# Fitting an antibody to a charged surface of a phage head-tail adaptor

Charged side chains are well solvated, and a binder that covers them must make up for the water it displaces. This is the problem posed by the putative SPP1-family phage head-tail adaptor from Paenibacillus, where the site combines an acid-rich loop with nearby basic and aromatic residues.

Target sequence: MNAGKFKPIELWGNVETTNELLETDISANKIRTVWAELIPRTGAMLRGEADTIISKCTHKFKMRYGSGKDIEEDMWFVYRGQRFDIKFILNPRFKDESLEIFVEEVVR

Starting antibody Fv: VH: EVQLVESGGGLVKPGGSLKLSCTASGFTFRNYPMSWVRQTPEKRLEWVAFIIYSGTRMYYPDTVKGRFTISRDNAENTLYLQMSSLKSEDTAIYYCAREDQNTPAYWGLGTTLTVSS VL: DIQMTQSPSSLSASLGGRVTITCKASQDVYKAVAWYQHKPGKGPRLLIHYASTLQPGIPSRFSGSGSGRDYSFSISNLEPEDVATYYCLQTFGLDSFGAGTKLELK

Predicted starting complex, target first:
């Protein structure tokens, strides 16, 4: 595997399944691996009317559009045993066609 | 059995509009992202639009952005593609696809759009 | 944009034989590569996703491999129903397909 800034991150979500009684079950499951850059929150946030949800985020995951187009705010990431809850998904107007996903690290 | 049936194709003059439909059956439609992919006369496959399972986020390539709108009606198990400002290069067979794990996995038979004077 | 350069554009092979089709990505796509079979009058059929994962119901004589920019797809023990056009797809960036490979039997 070529070394680079993208790392293999687990995408998790709640999955509906039908049990042996044909009833709907919902359980947490790994959905797939997403290659993303994990960036600790640094630098300036948007000023003024900035959303308080963004100010609570500890990290940002940056990935290509195709890698993350199916990700929703009710999902979460796991990397090296650490859980990161998705809080906000931003599609910046940069020409590189990336997604920025703001997360809060779950602390025990 | 997963089934996807596209309809609404036809002959349209340049600058015109057309709305494609895709009716889904054999699976729980609201649980899956959906996409439109077209095959050009040159036999190239081109992704056209993607919509997340909830319908709240949609993605398009620059070639159709602003002219095409993907939408879904989860109560009617139907996916739509509203096309406007049509160009001759939009001539293609349009396929509806169900996305599994971020990959178009099940496809319909397609519906043909011809844009010609 | 990520380009997928698929080779060859066409090939001809004997029943029971083996063929290999390649796709080279313009950048690393981290195994986000799928392979499709397409026959006239039908929709494309997904054979392999994530470079090497065989879809349910697809015979094991179909296989895929690769990493980085270089991906390969093979069919062993060719059968008459394998006559088709085959496409690769990358899903790491905005979806893009290879140009296709038309397979014929001798």
């Amino acid at each position: 595997m070529n070394a680079g800034k993208f790392k293999p991150i687990e995408l998790w979500g709640n999955v509906e399944t039908t049990n042996e009684l044909l009833e709907t079950d919902i359980s947490a499951n790994k959905i797939r691996t997403v290659w993303a850059e994990l960036i600790p929150r640094t630098g300036a946030m948007l000023r003024g009317e900035a959303d308080t949800i963004i100010s609570k985020c500890t990290h940002k995951f940056k990935m290509r559009y195709g890698s993350g187009k199916d990700i929703e705010e009710d999902m979460w990431f796991v990397y090296r045993g650490q859980r990161f809850d998705i809080k906000f998904i931003l599609n910046p107007r940069f020409k590189d066609e990336s997604l920025e996903i703001f997360v809060e690290e779950v602390v025990r | 059995e997963v089934q996807l049936v596209e309809s609404g194709g036809g002959l349209v003059k340049p600058g015109g509009s057309l709305k494609l439909s895709c009716t889904a059956s054999g699976f729980t439609f609201r649980n899956y992202p959906m996409s439109w992919v077209r095959q050009t006369p040159e036999k190239r496959l081109e992704w056209v639009a993607f919509i997340i399972y909830s319908g709240t986020r949609m993605y398009y390539p620059d070639t159709v952005k602003g002219r095409f709108t993907i939408s879904r009606d989860n109560a009617e198990n139907t996916l739509y593609l509203q096309m406007s400002s049509l160009k001759s290069e939009d001539t293609a067979i349009y396929y509806c696809a169900r996305e599994d794990q971020n990959t178009p996995a099940y496809w319909g038979l397609g519906t043909t759009l011809t844009v010609s004077s | 944009d990520i380009q997928m350069t698929q080779s060859p554009s066409s090939l001809s092979a004997s029943l029971g034989g083996r063929v290999t089709i390649t796709c080279k990505a313009s950048q690393d796509v981290y195994k986000a590569v799928a392979w499709y079979q397409h026959k006239p009058g039908k929709g494309p059929r997904l054979l392999i996703h994530y470079a090497s994962t065989l879809q349910p119901g697809i015979p094991s004589r179909f296989s895929g491999s690769g990493s980085g920019r270089d991906y390969s797809f093979s069919i062993s023990n060719l059968e008459p129903e394998d006559v088709a056009t085959y496409y690769c797809l990358q899903t790491f960036g905005l979806d893009s397909f290879g140009a296709g490979t038309k397979l014929e039997l001798k």

Residues are numbered sequentially along each chain rather than by antibody convention. All structures, and all verdicts on whether binding rises, falls or holds, come from computation rather than measurement.

In the starting model, heavy-chain CDR-H2 and CDR-H3 meet the target loop from K69 to E73, while the light chain lies against target F6, W35 and the stretch around R64. Each mutant is built on and compared with the working design, the best one found up to that point.

## Light-chain D95->S

Light-chain D95->S is predicted to impair binding. The CDR-L3 aspartate forms a salt bridge with target K69, and the mutant has no reliably modelled pose. Serine is shorter and uncharged, so the loss of a counter-charge for the lysine is the likely cause.

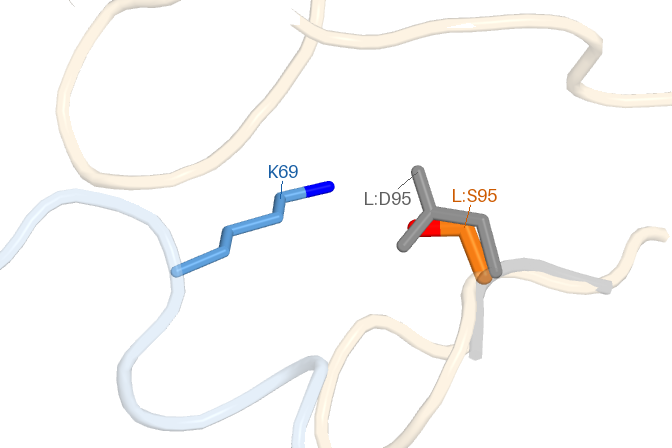
Light-chain D95->S overlaid on the earlier pose near target K69, with the old side chain gray, the new one orange and target residues blue. Only one of the repeated predictions is pictured each time, with dashes for its possible hydrogen bonds; the description keeps to bonds found in a majority of the models.

## Light-chain G93->L

Replacing light-chain G93 with leucine is predicted to impair binding severely. This CDR-L3 glycine only grazes target R64 and G66, and with leucine the docking becomes uncertain. There may be no room for a side chain, or the loop may need a backbone conformation that glycine adopts most easily.

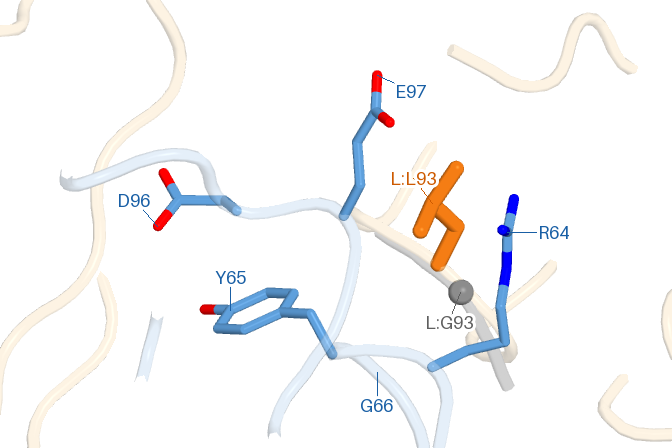
Light-chain G93->L with target R64, Y65, G66, D96 and E97.

## Heavy-chain F50->I

For heavy-chain F50->I, the prediction is a large impairment of binding. The CDR-H2 phenylalanine rests against target K69 and D70, whereas the isoleucine mutant cannot be placed with confidence. A flat ring offers a broad face to the methylene groups of a lysine, which a branched aliphatic side chain probably cannot match.

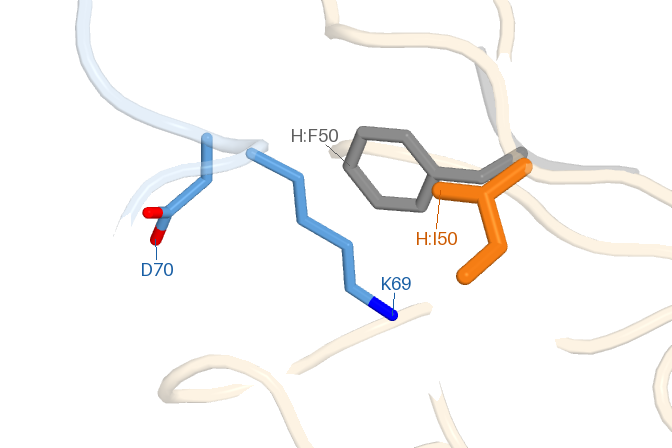
Heavy-chain F50->I overlaid on the earlier pose, with target K69 and D70.

## Heavy-chain F50->V

Heavy-chain F50->V is also predicted to impair binding greatly. Valine is smaller still, and no dependable arrangement replaces the ring's packing against target K69 and D70. Together, the two mutants suggest that this position needs reach or shape as well as hydrophobicity.

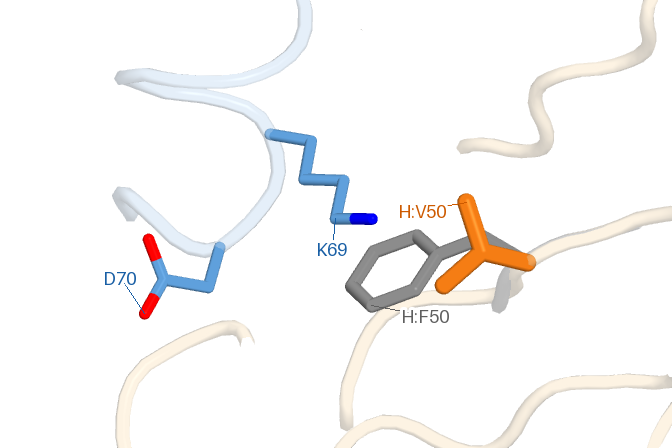
Heavy-chain F50->V overlaid on the earlier pose, with target K69 and D70.

## Heavy-chain P33->V

With heavy-chain P33->V, binding is predicted to be impaired. The CDR-H1 proline makes only marginal contact with target D70, and the mutant's pose is unresolved. So light a contact does not explain the result, although proline's restraint of the backbone may matter.

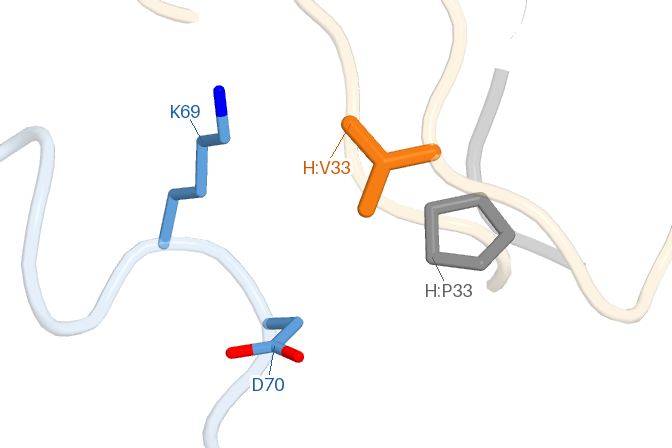
Heavy-chain P33->V with target K69 and D70.

## Heavy-chain R57->I

Heavy-chain R57->I brings a steep predicted impairment of binding. The CDR-H2 arginine forms a salt bridge with target E73 and a hydrogen bond to the backbone of target I71. Isoleucine can supply neither, which plausibly explains why no trustworthy complex emerges.

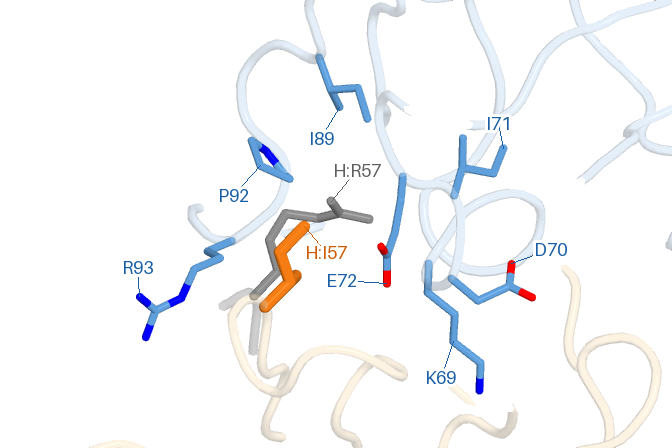
Heavy-chain R57->I with target K69 to E72, I89, P92 and R93.

## Heavy-chain F50->D and light-chain F92->W

Combining heavy-chain F50->D with light-chain F92->W is predicted to impair binding heavily. Heavy-chain F50 packs against target K69 and D70, while light-chain F92, in CDR-L3, lies on target F6 and R64 and shares a backbone hydrogen bond with target S67. The double mutant has no credible pose. Aspartate could be repelled by target D70 and tryptophan could crowd its neighbours, but the effects cannot be separated.

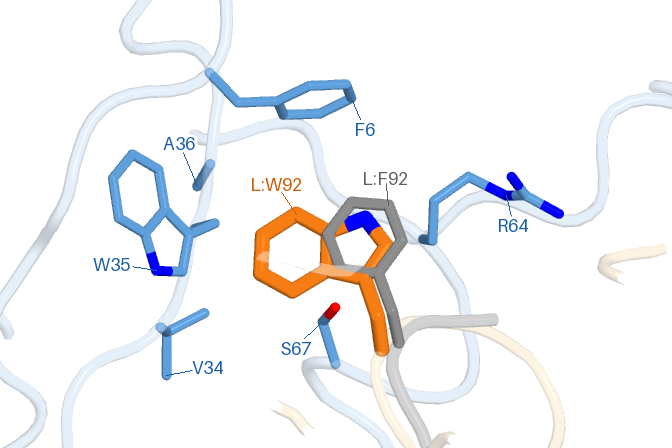
Light-chain F92->W overlaid on the earlier pose, with target F6, V34, W35, A36, R64 and S67.

## Heavy-chain Y59->R

The heavy-chain substitution Y59->R is predicted to impair binding. This CDR-H2 tyrosine sits against target Y65 and K69, and arginine leaves the binding geometry in doubt. It removes an aromatic surface and may bring positive charge too near the lysine.

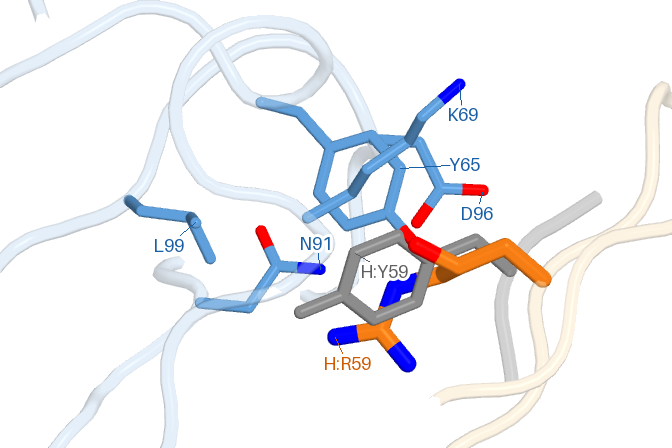
Heavy-chain Y59->R with target Y65, K69, N91, D96 and L99.

## Heavy-chain Q101->W

Predicted binding is impaired by heavy-chain Q101->W. The CDR-H3 glutamine brushes target I31 and R32, and the tryptophan mutant yields no convincing complex. Although an indole can stack on arginine, it may be too bulky for this position.

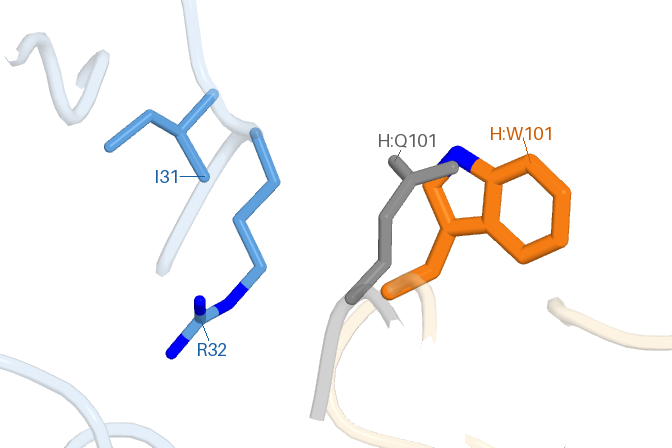
Heavy-chain Q101->W with target I31 and R32.

## Light-chain L94->M

Light-chain L94->M is predicted to impair binding. The CDR-L3 leucine packs against target Y65 and E97, but the methionine mutant cannot be docked reliably. Both side chains are hydrophobic, so the difference may lie in leucine's more compact, less flexible shape. The substitutions so far leave the starting Fv as the working design.

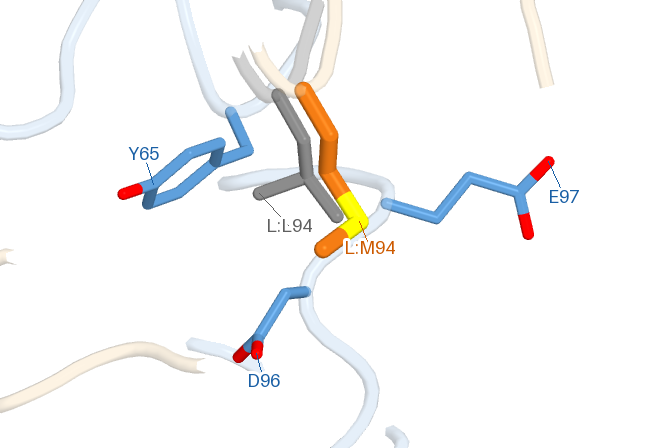
Light-chain L94->M with target Y65, D96 and E97.

## Heavy-chain Y53->R

Heavy-chain Y53->R is predicted to improve binding greatly. The CDR-H2 tyrosine simply packs against target E72. Arginine keeps that packing, forms salt bridges with target E72 and D74, and hydrogen-bonds to E72 through its own backbone. A long cationic side chain appears well matched to this acidic patch.

Elsewhere, heavy-chain N102 gains a hydrogen bond to target K69. Light-chain L94 loses its contact with target E97, but an unfavorable approach between that glutamate and light-chain D1 also disappears. The mutant becomes the working design.

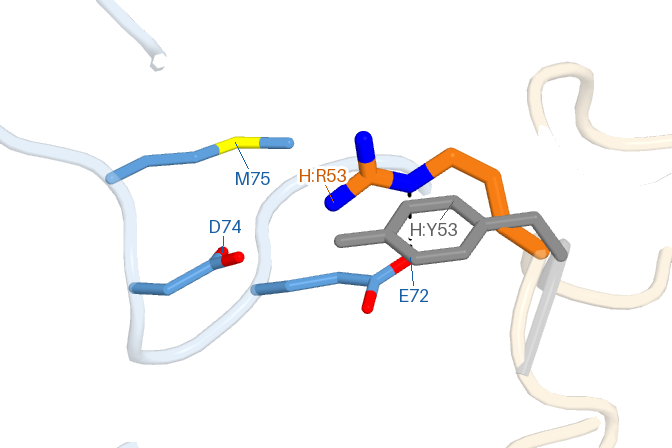
Heavy-chain Y53->R with target E72, D74 and M75.

## Heavy-chain Q101->A and light-chain F92->S

Together, heavy-chain Q101->A and light-chain F92->S are predicted to improve binding. In the working design the glutamine packs against target R32, which alanine only skims. The phenylalanine lies on target F6 and R64 and hydrogen-bonds through its backbone to target S67, whereas serine instead hydrogen-bonds to R64. Light-chain Y30 also gains packing against that arginine.

Smaller side chains may let the surfaces settle together, and a hydroxyl is a reasonable partner for a guanidinium group. Neither substitution is tested alone, so the gain belongs to the pair, and both are carried forward.

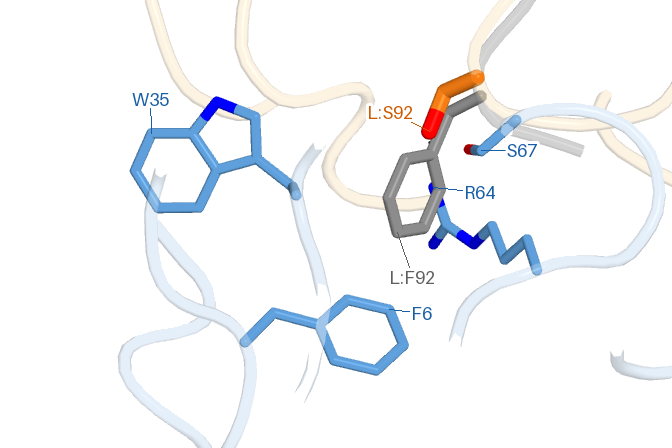
Light-chain F92->S with target F6, W35, R64 and S67.

## Light-chain A32->Q

Light-chain A32->Q leaves predicted binding essentially unchanged. The CDR-L1 alanine has no persistent target contact, and glutamine reaches just to the edge of target T33, W35 and S67. Such glancing contacts seem to add little, and the working design keeps alanine.

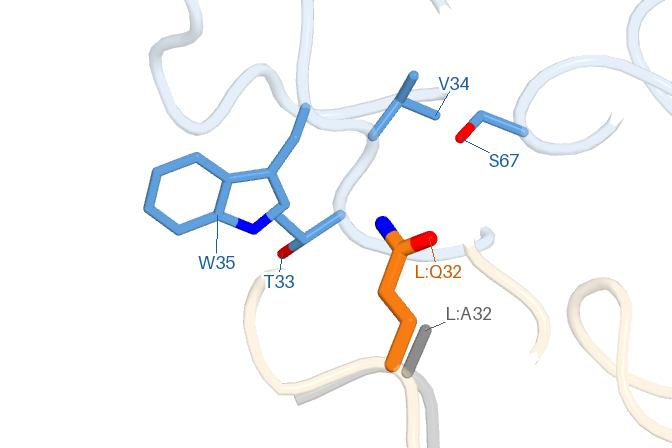
Light-chain A32->Q with target T33, V34, W35 and S67.

## Heavy-chain F50->L and A101->G

The heavy-chain pair F50->L and A101->G is predicted to impair binding. Leucine retains the ring's packing against target K69 but loses target D70, and glycine gives up alanine's faint contact with target R32. Heavy-chain R57 gains packing against target I89, apparently without compensating. The result fits a preference for phenylalanine, though a more flexible CDR-H3 could also be responsible. Neither substitution is kept.

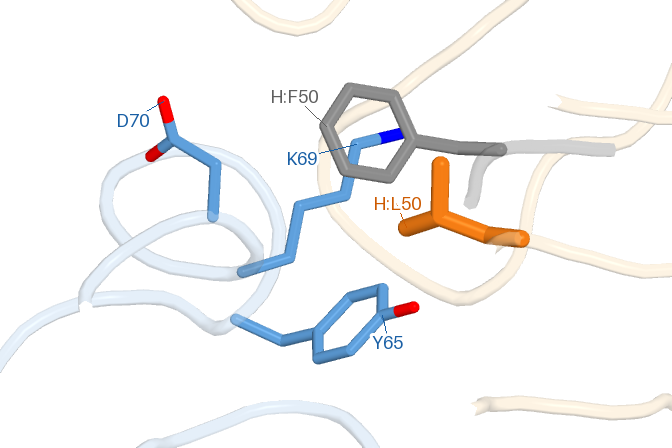
Heavy-chain F50->L with target Y65, K69 and D70.

## Heavy-chain M58->T

Heavy-chain M58->T is predicted to preserve binding at about the same level. Although this CDR-H2 position lies between two contacting residues, neither methionine nor threonine engages the target steadily. The side chain probably points away from the interface, and methionine stays.

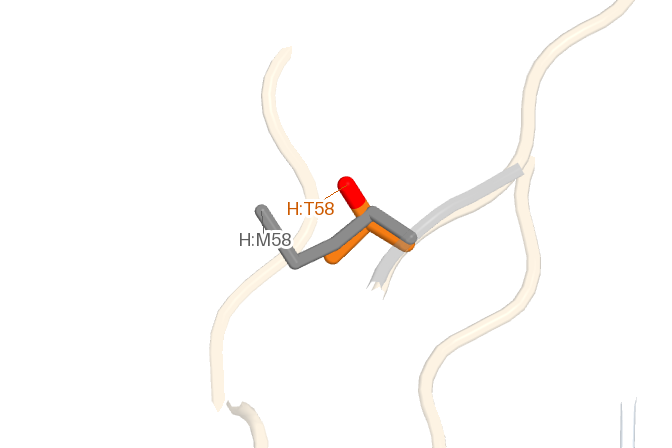
Heavy-chain M58->T, with no target residue near enough to be drawn.

## Heavy-chain R53->H

A large predicted impairment of binding follows heavy-chain R53->H. In the current model, arginine packs against target M75 and hydrogen-bonds through its backbone to target E72. Histidine both packs against and hydrogen-bonds to E72, so the contacts alone do not explain the size of the loss. Like tyrosine, however, it is largely uncharged at neutral pH, which suggests that arginine's charge and reach matter near this acidic loop. Arginine is retained.

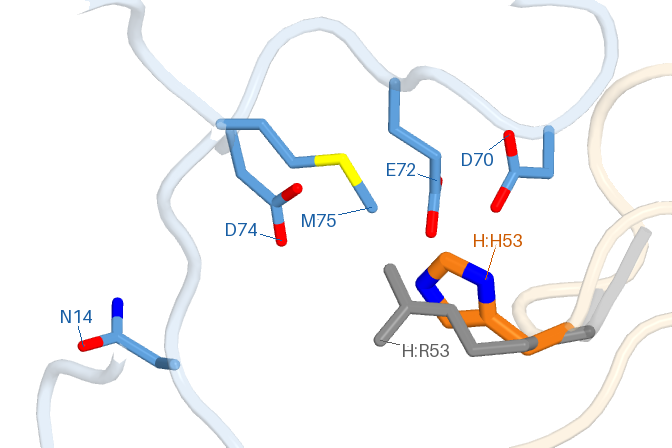
Heavy-chain R53->H with target N14, D70, E72, D74 and M75.

## Heavy-chain I52->T

Heavy-chain I52->T is predicted to improve binding. Both residues pack against target E72 from CDR-H2, and the contact changes lie elsewhere. Heavy-chain T56 gains a hydrogen bond to E72, heavy-chain R57 packs against target I89, and light-chain Y30 hydrogen-bonds to the backbone of target A3. Meanwhile, the backbone of heavy-chain R53 loses its bond to E72, and heavy-chain R57 loses its bond to the backbone of target I71.

A smaller, more polar neighbour may suit the carboxylate and allow the loop to reseat. Threonine joins the working design.

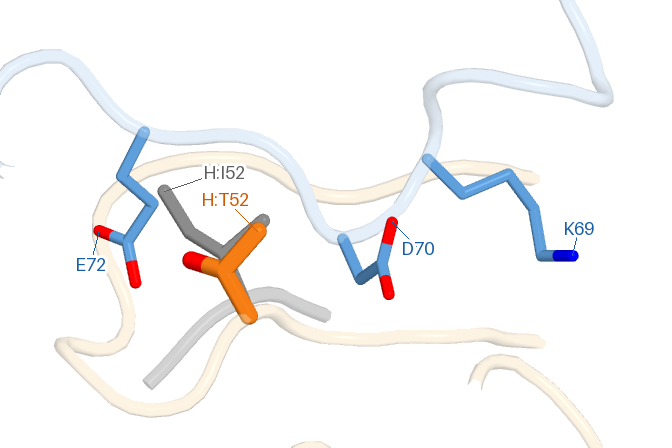
Heavy-chain I52->T with target K69, D70 and E72.

## The resulting design

The best design carries heavy-chain I52->T, Y53->R and Q101->A together with light-chain F92->S. It is predicted to bind far better than the starting Fv, and its interface is modelled with confidence.

Final sequence: VH: EVQLVESGGGLVKPGGSLKLSCTASGFTFRNYPMSWVRQTPEKRLEWVAFITRSGTRMYYPDTVKGRFTISRDNAENTLYLQMSSLKSEDTAIYYCAREDANTPAYWGLGTTLTVSS VL: DIQMTQSPSSLSASLGGRVTITCKASQDVYKAVAWYQHKPGKGPRLLIHYASTLQPGIPSRFSGSGSGRDYSFSISNLEPEDVATYYCLQTSGLDSFGAGTKLELK

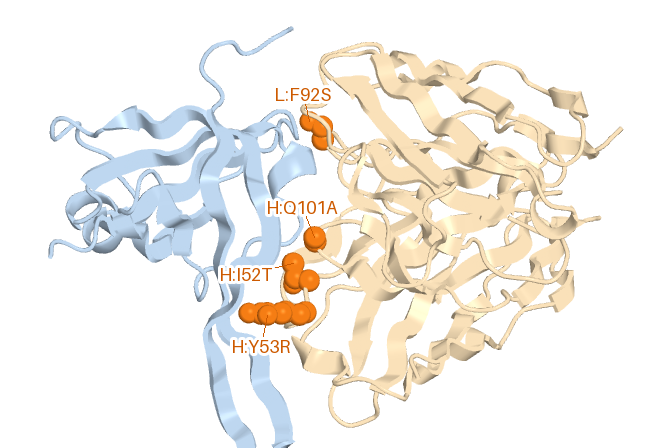
The final complex, with the target pale blue, the binder pale orange and side chains that differ from the start as orange spheres.

## What the target wants from a binder

Around target K69, the predictions favor aromatic packing combined with a counter-charge. Heavy-chain F50 and Y59 supply the rings, light-chain D95 the salt bridge, and heavy-chain N102 a hydrogen bond.

Along the acidic stretch from target E72 to D74, they favor arginines and small hydroxyl-bearing residues. Heavy-chain R57 pairs with target E73, while heavy-chain T52 packs against target E72 and heavy-chain S54 and T56 hydrogen-bond to it. Arginine is strongly preferred at heavy-chain position 53, although its partners vary between models, and in the final one it bonds to the backbone of target N14.

Near target R64, the favored arrangement has light-chain S92 as a hydrogen-bond partner, light-chain Y30 covering target F6, W35 and R64, and light-chain L94 against target Y65 and G66. The support for light-chain S92 and heavy-chain A101 is joint. Salt bridges from heavy-chain R30 to target E16 and from heavy-chain K65 to target D96 extend the final interface but remain untested.

The predictions argue against removing the charges that face the target loop, replacing the rings beside target K69, or adding bulk at light-chain position 93 or heavy-chain position 101. Even modest exchanges of heavy-chain P33 and light-chain L94 are disfavored, whereas light-chain position 32 and heavy-chain position 58 tolerate the substitutions tried without gaining from them.